Nanobody recognition of a transposase zinc-ribbon protein

The target is a transposase zinc-ribbon domain-containing protein from Methanocaldococcaceae, possibly a single domain of it.

Target sequence: MSVEVYKLFIPKDEECIEVIRRVRWGNGYICPYCGSKDVVLKGKERRKPYIQRYRCNSCKRHFNDLTGTIFAKKRITLGEMFYIAKNLGNSSINQMSKELGRDYRTVHSFAKEIMELSEKDNLLKKLLEKNWR

Starting nanobody, numbered sequentially along the chain: EVQLVESGGGLVQAGESLRLSCAASGSISGDYPMGWYRQPPGKQREGVAAILPNGQAYYAESVKGRFAISKANAKNTVYLQMNSLRPEDTAVYYCKVLVDGLLYWGQGTQVTVSS

Computed backbone of the complex, before any changes:
Amino acid sequence: MSVEVYKLFIPKDEECIEVIRRVRWGNGYICPYCGSKDVVLKGKERRKPYIQRYRCNSCKRHFNDLTGTIFAKKRITLGEMFYIAKNLGNSSINQMSKELGRDYRTVHSFAKEIMELSEKDNLLKKLLEKNWR
Amino acid sequence: EVQLVESGGGLVQAGESLRLSCAASGSISGDYPMGWYRQPPGKQREGVAAILPNGQAYYAESVKGRFAISKANAKNTVYLQMNSLRPEDTAVYYCKVLVDGLLYWGQGTQVTVSS
Repeated sequence: MSVEVYKLFIPKDEECIEVIRRVRWGNGYICPYCGSKDVVLKGKERRKPYIQRYRCNSCKRHFNDLTGTIFAKKRITLGEMFYIAKNLGNSSINQMSKELGRDYRTVHSFAKEIMELSEKDNLLKKLLEKNWR
Repeated sequence: EVQLVESGGGLVQAGESLRLSCAASGSISGDYPMGWYRQPPGKQREGVAAILPNGQAYYAESVKGRFAISKANAKNTVYLQMNSLRPEDTAVYYCKVLVDGLLYWGQGTQVTVSS
């Protein structure tokens, strides 16, 4: 089936989070709320155990690997979000919706967020580099 | 950074065969899923074939029995053997690889099948 060919290229969430960690925390942890580097690890998310949790000792807020990014609190998976980001310039919303088995509106909404933030967000800039023609 | 190089495209007559190849290079140390998709003139891209590191292959219905994807001896290198070509197989063929959560693809190679 043609749908199965596309599924092989939807990234695994576990691999995507490692990319995000490398970009965000490659030079050390930074609290997204106050900018402090005084951050401690607090285990993994219960339902998504590949996501690391943290606490800022300075402002005492909790956060995780996705806090403050476009990827936080989305209904589509992290792998699907990476798929949309990398294919946006090469495939239509309708085609990506078919490939992912997701509602057009869902894919379109996330694609629009990417386009609006692509020049402002350092994580997106890094993810959108390379081979994106 | 990962780069892909496709080769083997060209102009052939209906019923003839072509063999495409693709090699992935750069910051790539393991074996990864690789595959082919194509963009026919004026149409959207469509998946053609894919192969897993363990050698298991998958095909679009339109090419089953005519196309065969295989792994080369070199790491992250694949072939697409295209037999019994038809004018509707005319497209730019792109290789892709999924490396650690990131998709990469090449510049494409043109395949033109005349009647």

All structures and all effects of sequence changes described here are computed predictions, not measurements.

1. P33W replaces a CDR1 proline that only grazes target L8 and F9. The mutant is predicted to bind much more weakly than the starting design. No reliable binding pose emerges, perhaps because the indole is too large for the space beside these residues.

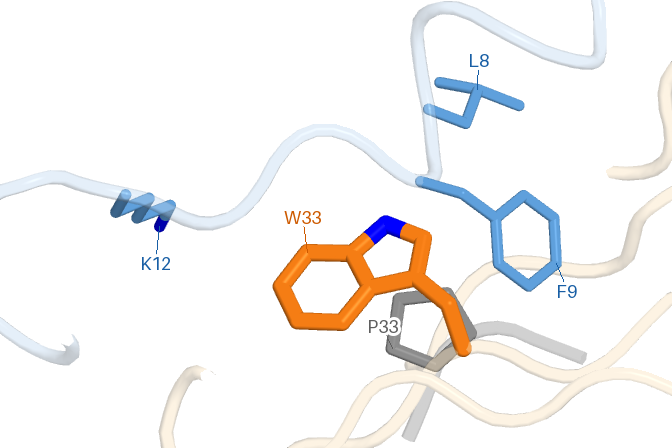
P33W near target L8, F9 and K12, with the old side chain gray, the new one orange and the target's residues blue. Only one of the repeated predictions is pictured each time, with dashes for its possible hydrogen bonds; the description keeps to bonds found in a majority of the models.

2. P33T puts threonine in place of the same lightly touching proline. The modelled interaction gets stronger, and this mutant becomes the incumbent. T33 packs against target F9, and an unfavorable approach between binder D100 and target E15 disappears. A compact, branched side chain probably suits the space beside the aromatic ring.

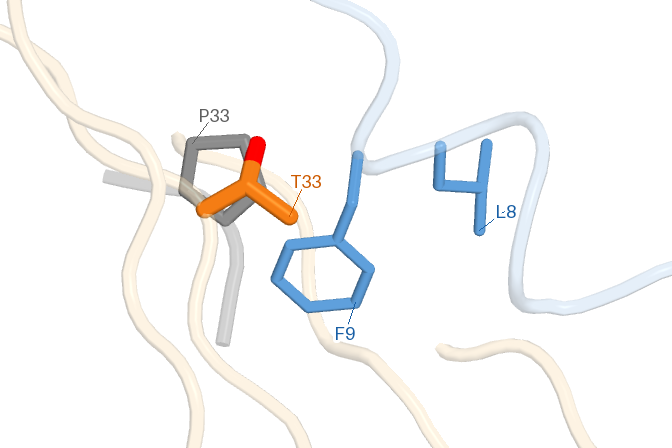
P33T beside target L8 and F9.

3. T33A shortens the threonine that rests on target F9. Predicted binding is much weaker, so threonine stays. Alanine barely reaches L8 and F9, which suggests that a lone methyl group leaves the site underfilled.

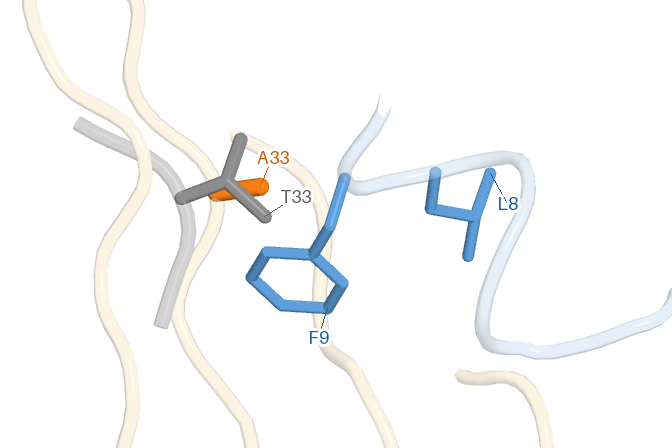
T33A beside target L8 and F9.

4. Y58G removes a CDR2 side chain that lies against target V3 and L8. The modelled interaction weakens greatly. Glycine makes only glancing contact with target V5 and L8, and although binder A50 now packs on L8, this apparently cannot make up for the lost side chain.

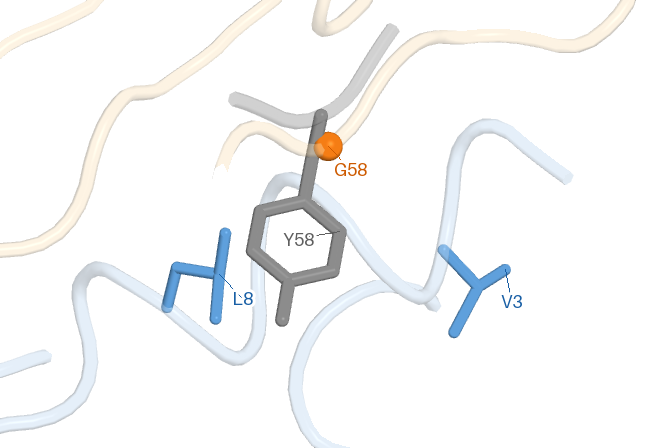
Y58G with target V3 and L8.

5. L102F replaces a CDR3 leucine in contact with target V19. This mutant is predicted to bind more weakly than the incumbent. The phenylalanine keeps V19 and also reaches target R22 and W132, but binder L103 loses its contact with target K86. The larger ring may gain its new partners by disturbing the neighboring loop position.

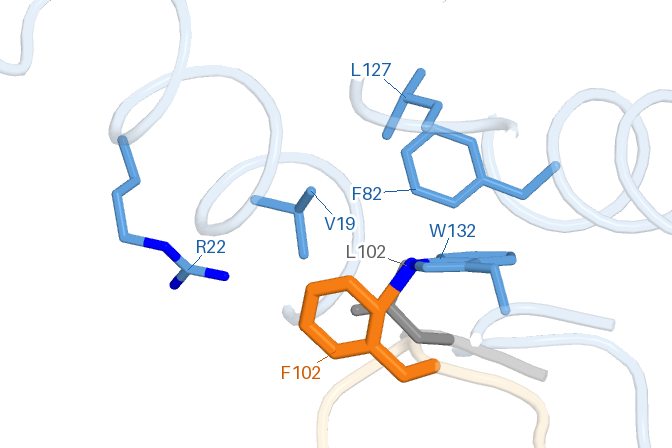
L102F among target V19, R22, F82, L127 and W132.

6. L103W changes the next CDR3 leucine, which sits against target F9, Y83 and K86. The result is far weaker predicted binding. The complex has no dependable pose, and the likely cause is that tryptophan crowds a site already bounded by large side chains.

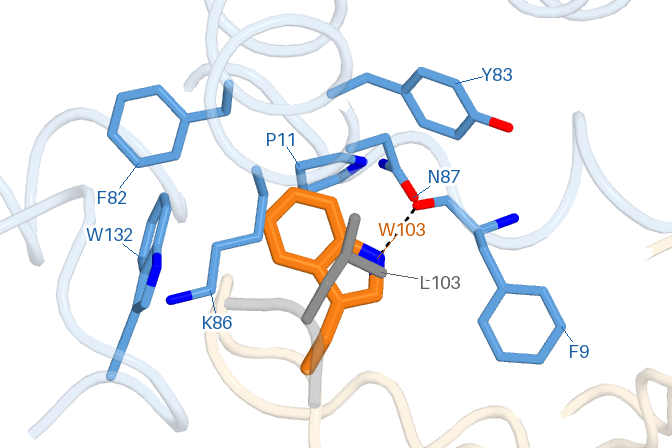
L103W amid target F9, P11, F82, Y83, K86, N87 and W132.

7. K96Y+L103Y replaces two CDR3 residues: K96 touches target F9, and L103 touches F9, Y83 and K86. The modelled interaction gets weaker, and neither replacement is kept. Y96 stays on F9 and hydrogen-bonds to target N87. Y103 retains the leucine's partners, adds target P11 and hydrogen-bonds to the F9 backbone. Elsewhere, binder R45 gains a hydrogen bond to target Y83, while binder Y104 leaves target N131. These mostly richer contacts do not explain the decline, and neither tyrosine can be blamed alone.

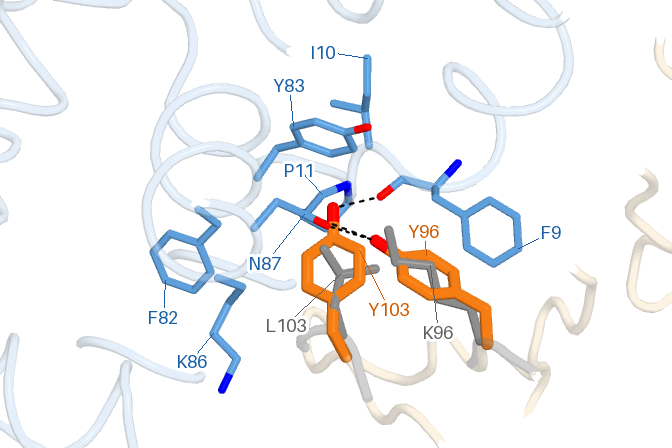
K96Y+L103Y with target F9, I10, P11, F82, Y83, K86 and N87.

8. T33S removes the methyl group from the CDR1 threonine packed on target F9. The mutant is predicted to bind much more weakly, and it yields no trustworthy pose. Serine keeps the hydroxyl, so threonine's advantage probably depends on its methyl group and branched shape.

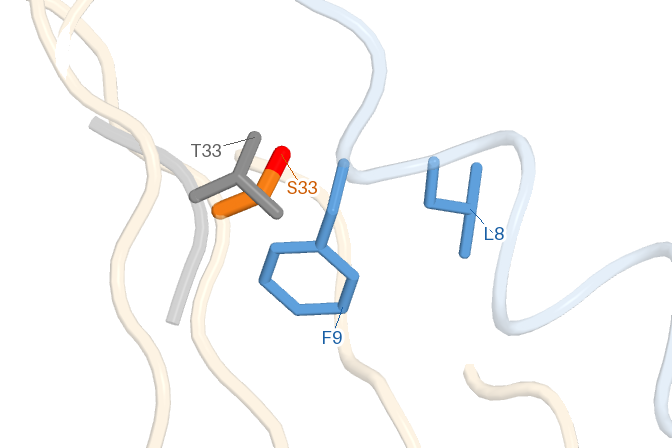
T33S beside target L8 and F9.

9. Y58D+L98T alters the CDR2 tyrosine on target V3 and L8 together with a CDR3 leucine on target F9 and P11. Predicted binding falls sharply. D58 only brushes target E4, V5 and L8, whereas T98 keeps both of the leucine's partners and hydrogen-bonds to the F9 backbone. Binder T33 and A50 gain contact with L8, and D100 gains a backbone hydrogen bond to target E15, but binder L103 loses F9. Aspartate may be too short to cover the nonpolar patch, though its effect cannot be separated from the threonine's.

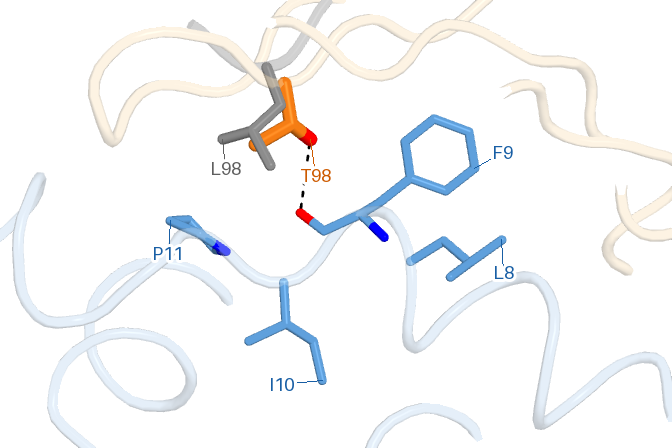
The L98T replacement with target L8, F9, I10 and P11.

10. A50K lengthens a CDR2 alanine that lies against target F9. The modelled interaction becomes far weaker. No convincing pose is found, plausibly because a long, charged side chain cannot fit in this close, nonpolar spot.

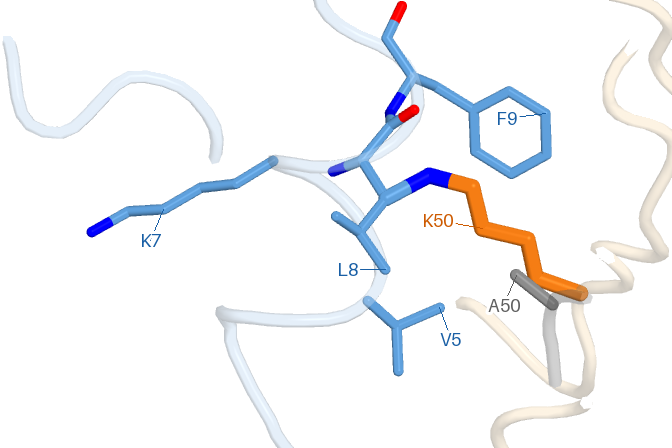
A50K near target V5, K7, L8 and F9.

11. A50P+Y58S replaces both the alanine on target F9 and the tyrosine on target V3 and L8. This mutant is predicted to bind much more weakly, and its pose is unreliable. Proline could distort the binder's strand, and serine could leave L8 uncovered, so either or both may be responsible.

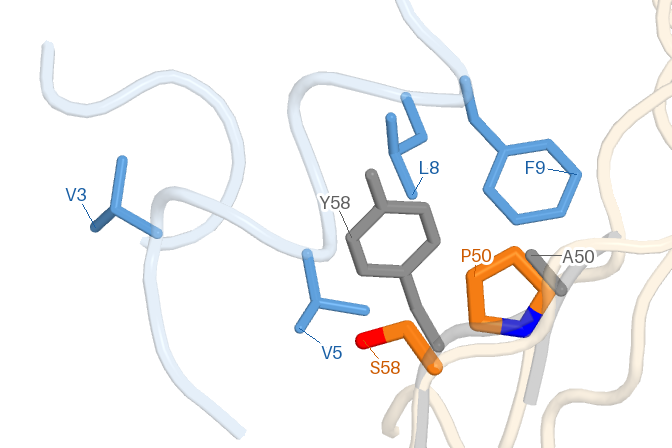
A50P+Y58S with target V3, V5, L8 and F9.

12. D100G removes a CDR3 aspartate that only skims target E15 and V19. Tighter binding is predicted, making this mutant the incumbent. Glycine touches the same residues just as lightly, so the contacts offer no explanation. Removing a negative charge near E15 may help, as may greater backbone freedom in the loop.

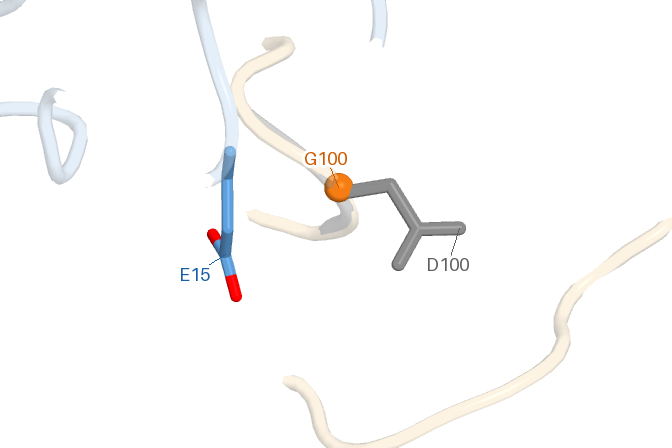
D100G near target E15.

13. Y58E+L103D introduces acids in place of the tyrosine on target V3 and L8 and the leucine on target F9, Y83 and K86. The modelled interaction strengthens, and the incumbent takes both replacements. E58 packs along target E4, V5 and L8, despite the like charge of E4, while D103 barely meets K86. Binder T33 and A50 gain contact with L8, and the G47 backbone hydrogen-bonds to target Y6. Binder Q44 and W105 lose contact with target Q95 and N90, respectively. Glutamate's extra methylene may provide packing that aspartate at 58 could not, and D103 may benefit from the positive charge of K86, but neither replacement is tested alone.

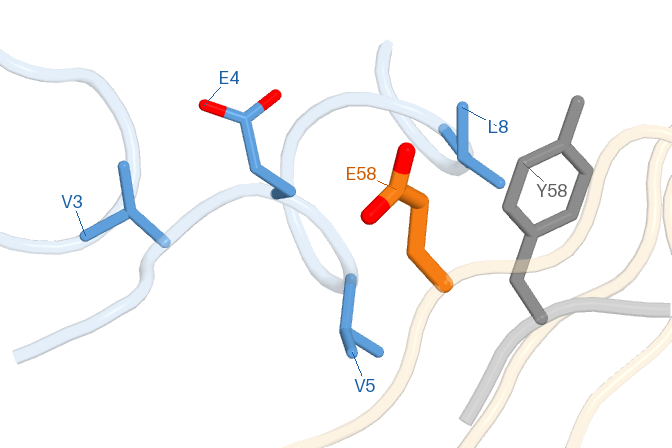
The Y58E replacement with target V3, E4, V5 and L8.

14. L98I swaps the CDR3 leucine on target F9 and P11 for its isomer. The mutant is predicted to bind more weakly, so leucine remains. Isoleucine keeps both partners, and binder Y37 and Q44 gain hydrogen bonds to target Y83 and S92, respectively. However, binder T33 loses L8 and F9. Branching closer to the backbone may shift the fit enough to pull CDR1 away.

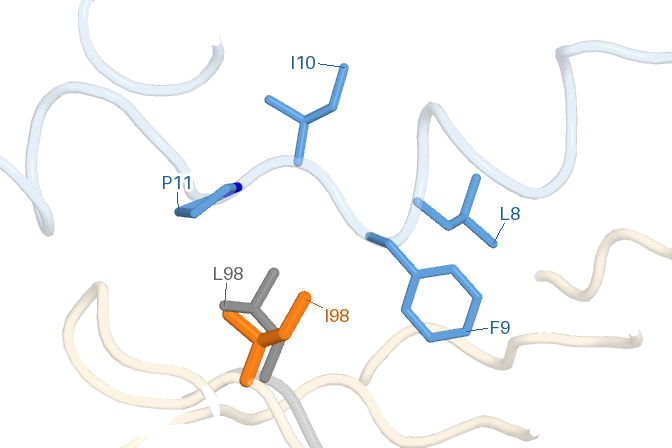
L98I with target L8, F9, I10 and P11.

15. G101V adds a side chain to a CDR3 glycine whose backbone hydrogen-bonds to target E15. The modelled interaction gets stronger, and this mutant becomes the incumbent. V101 packs among target P11, E15, C16, V19 and F82, and its backbone now hydrogen-bonds to target K86. Binder L102 gives up V19, while binder G47 and A60 gain contacts with target S2. Valine probably fills a largely nonpolar hollow that glycine left empty.

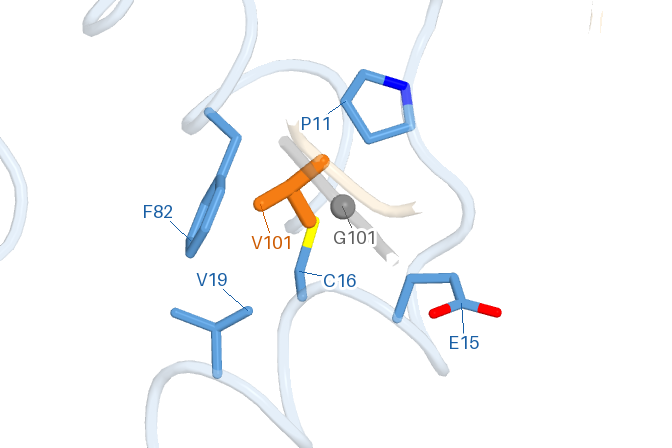
G101V among target P11, E15, C16, V19 and F82.

The best design carries P33T+Y58E+D100G+G101V+L103D. It is predicted to bind much more tightly than the starting nanobody, and its interface is modelled with confidence.

Final sequence: EVQLVESGGGLVQAGESLRLSCAASGSISGDYTMGWYRQPPGKQREGVAAILPNGQAEYAESVKGRFAISKANAKNTVYLQMNSLRPEDTAVYYCKVLVGVLDYWGQGTQVTVSS

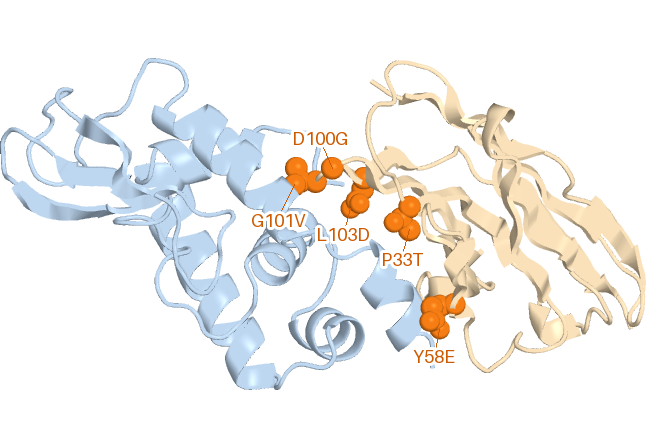
The final complex, with the target pale blue, the binder pale orange and the side chains that differ from the start as orange spheres.

The predictions favor a binder that closely surrounds target L8 and F9. Binder T33 and A50 touch both, L52 and E58 cover L8, and Y37, K96 and L98 lie against F9. Threonine is preferred at 33 over proline, and far over alanine, serine or tryptophan. Alanine suits 50, and leucine does better than isoleucine at 98. Position 58 appears to need enough length to pack on L8, as tyrosine and glutamate have. Nearby, the binder's G47 backbone hydrogen-bonds to target S2 and Y6.

In CDR3, the predictions favor glycine over aspartate at 100, near target E15, and a compact hydrophobic valine at 101, against target P11, C16, V19 and F82. Aspartate at 103, introduced together with E58, forms a salt bridge with target K86 in the final model. The changes to avoid are lysine at 50, very short side chains at 58, and aromatic bulk at 33, 102 or 103. Added contacts alone are a poor guide, since several mutants gain them and are still predicted to bind more weakly.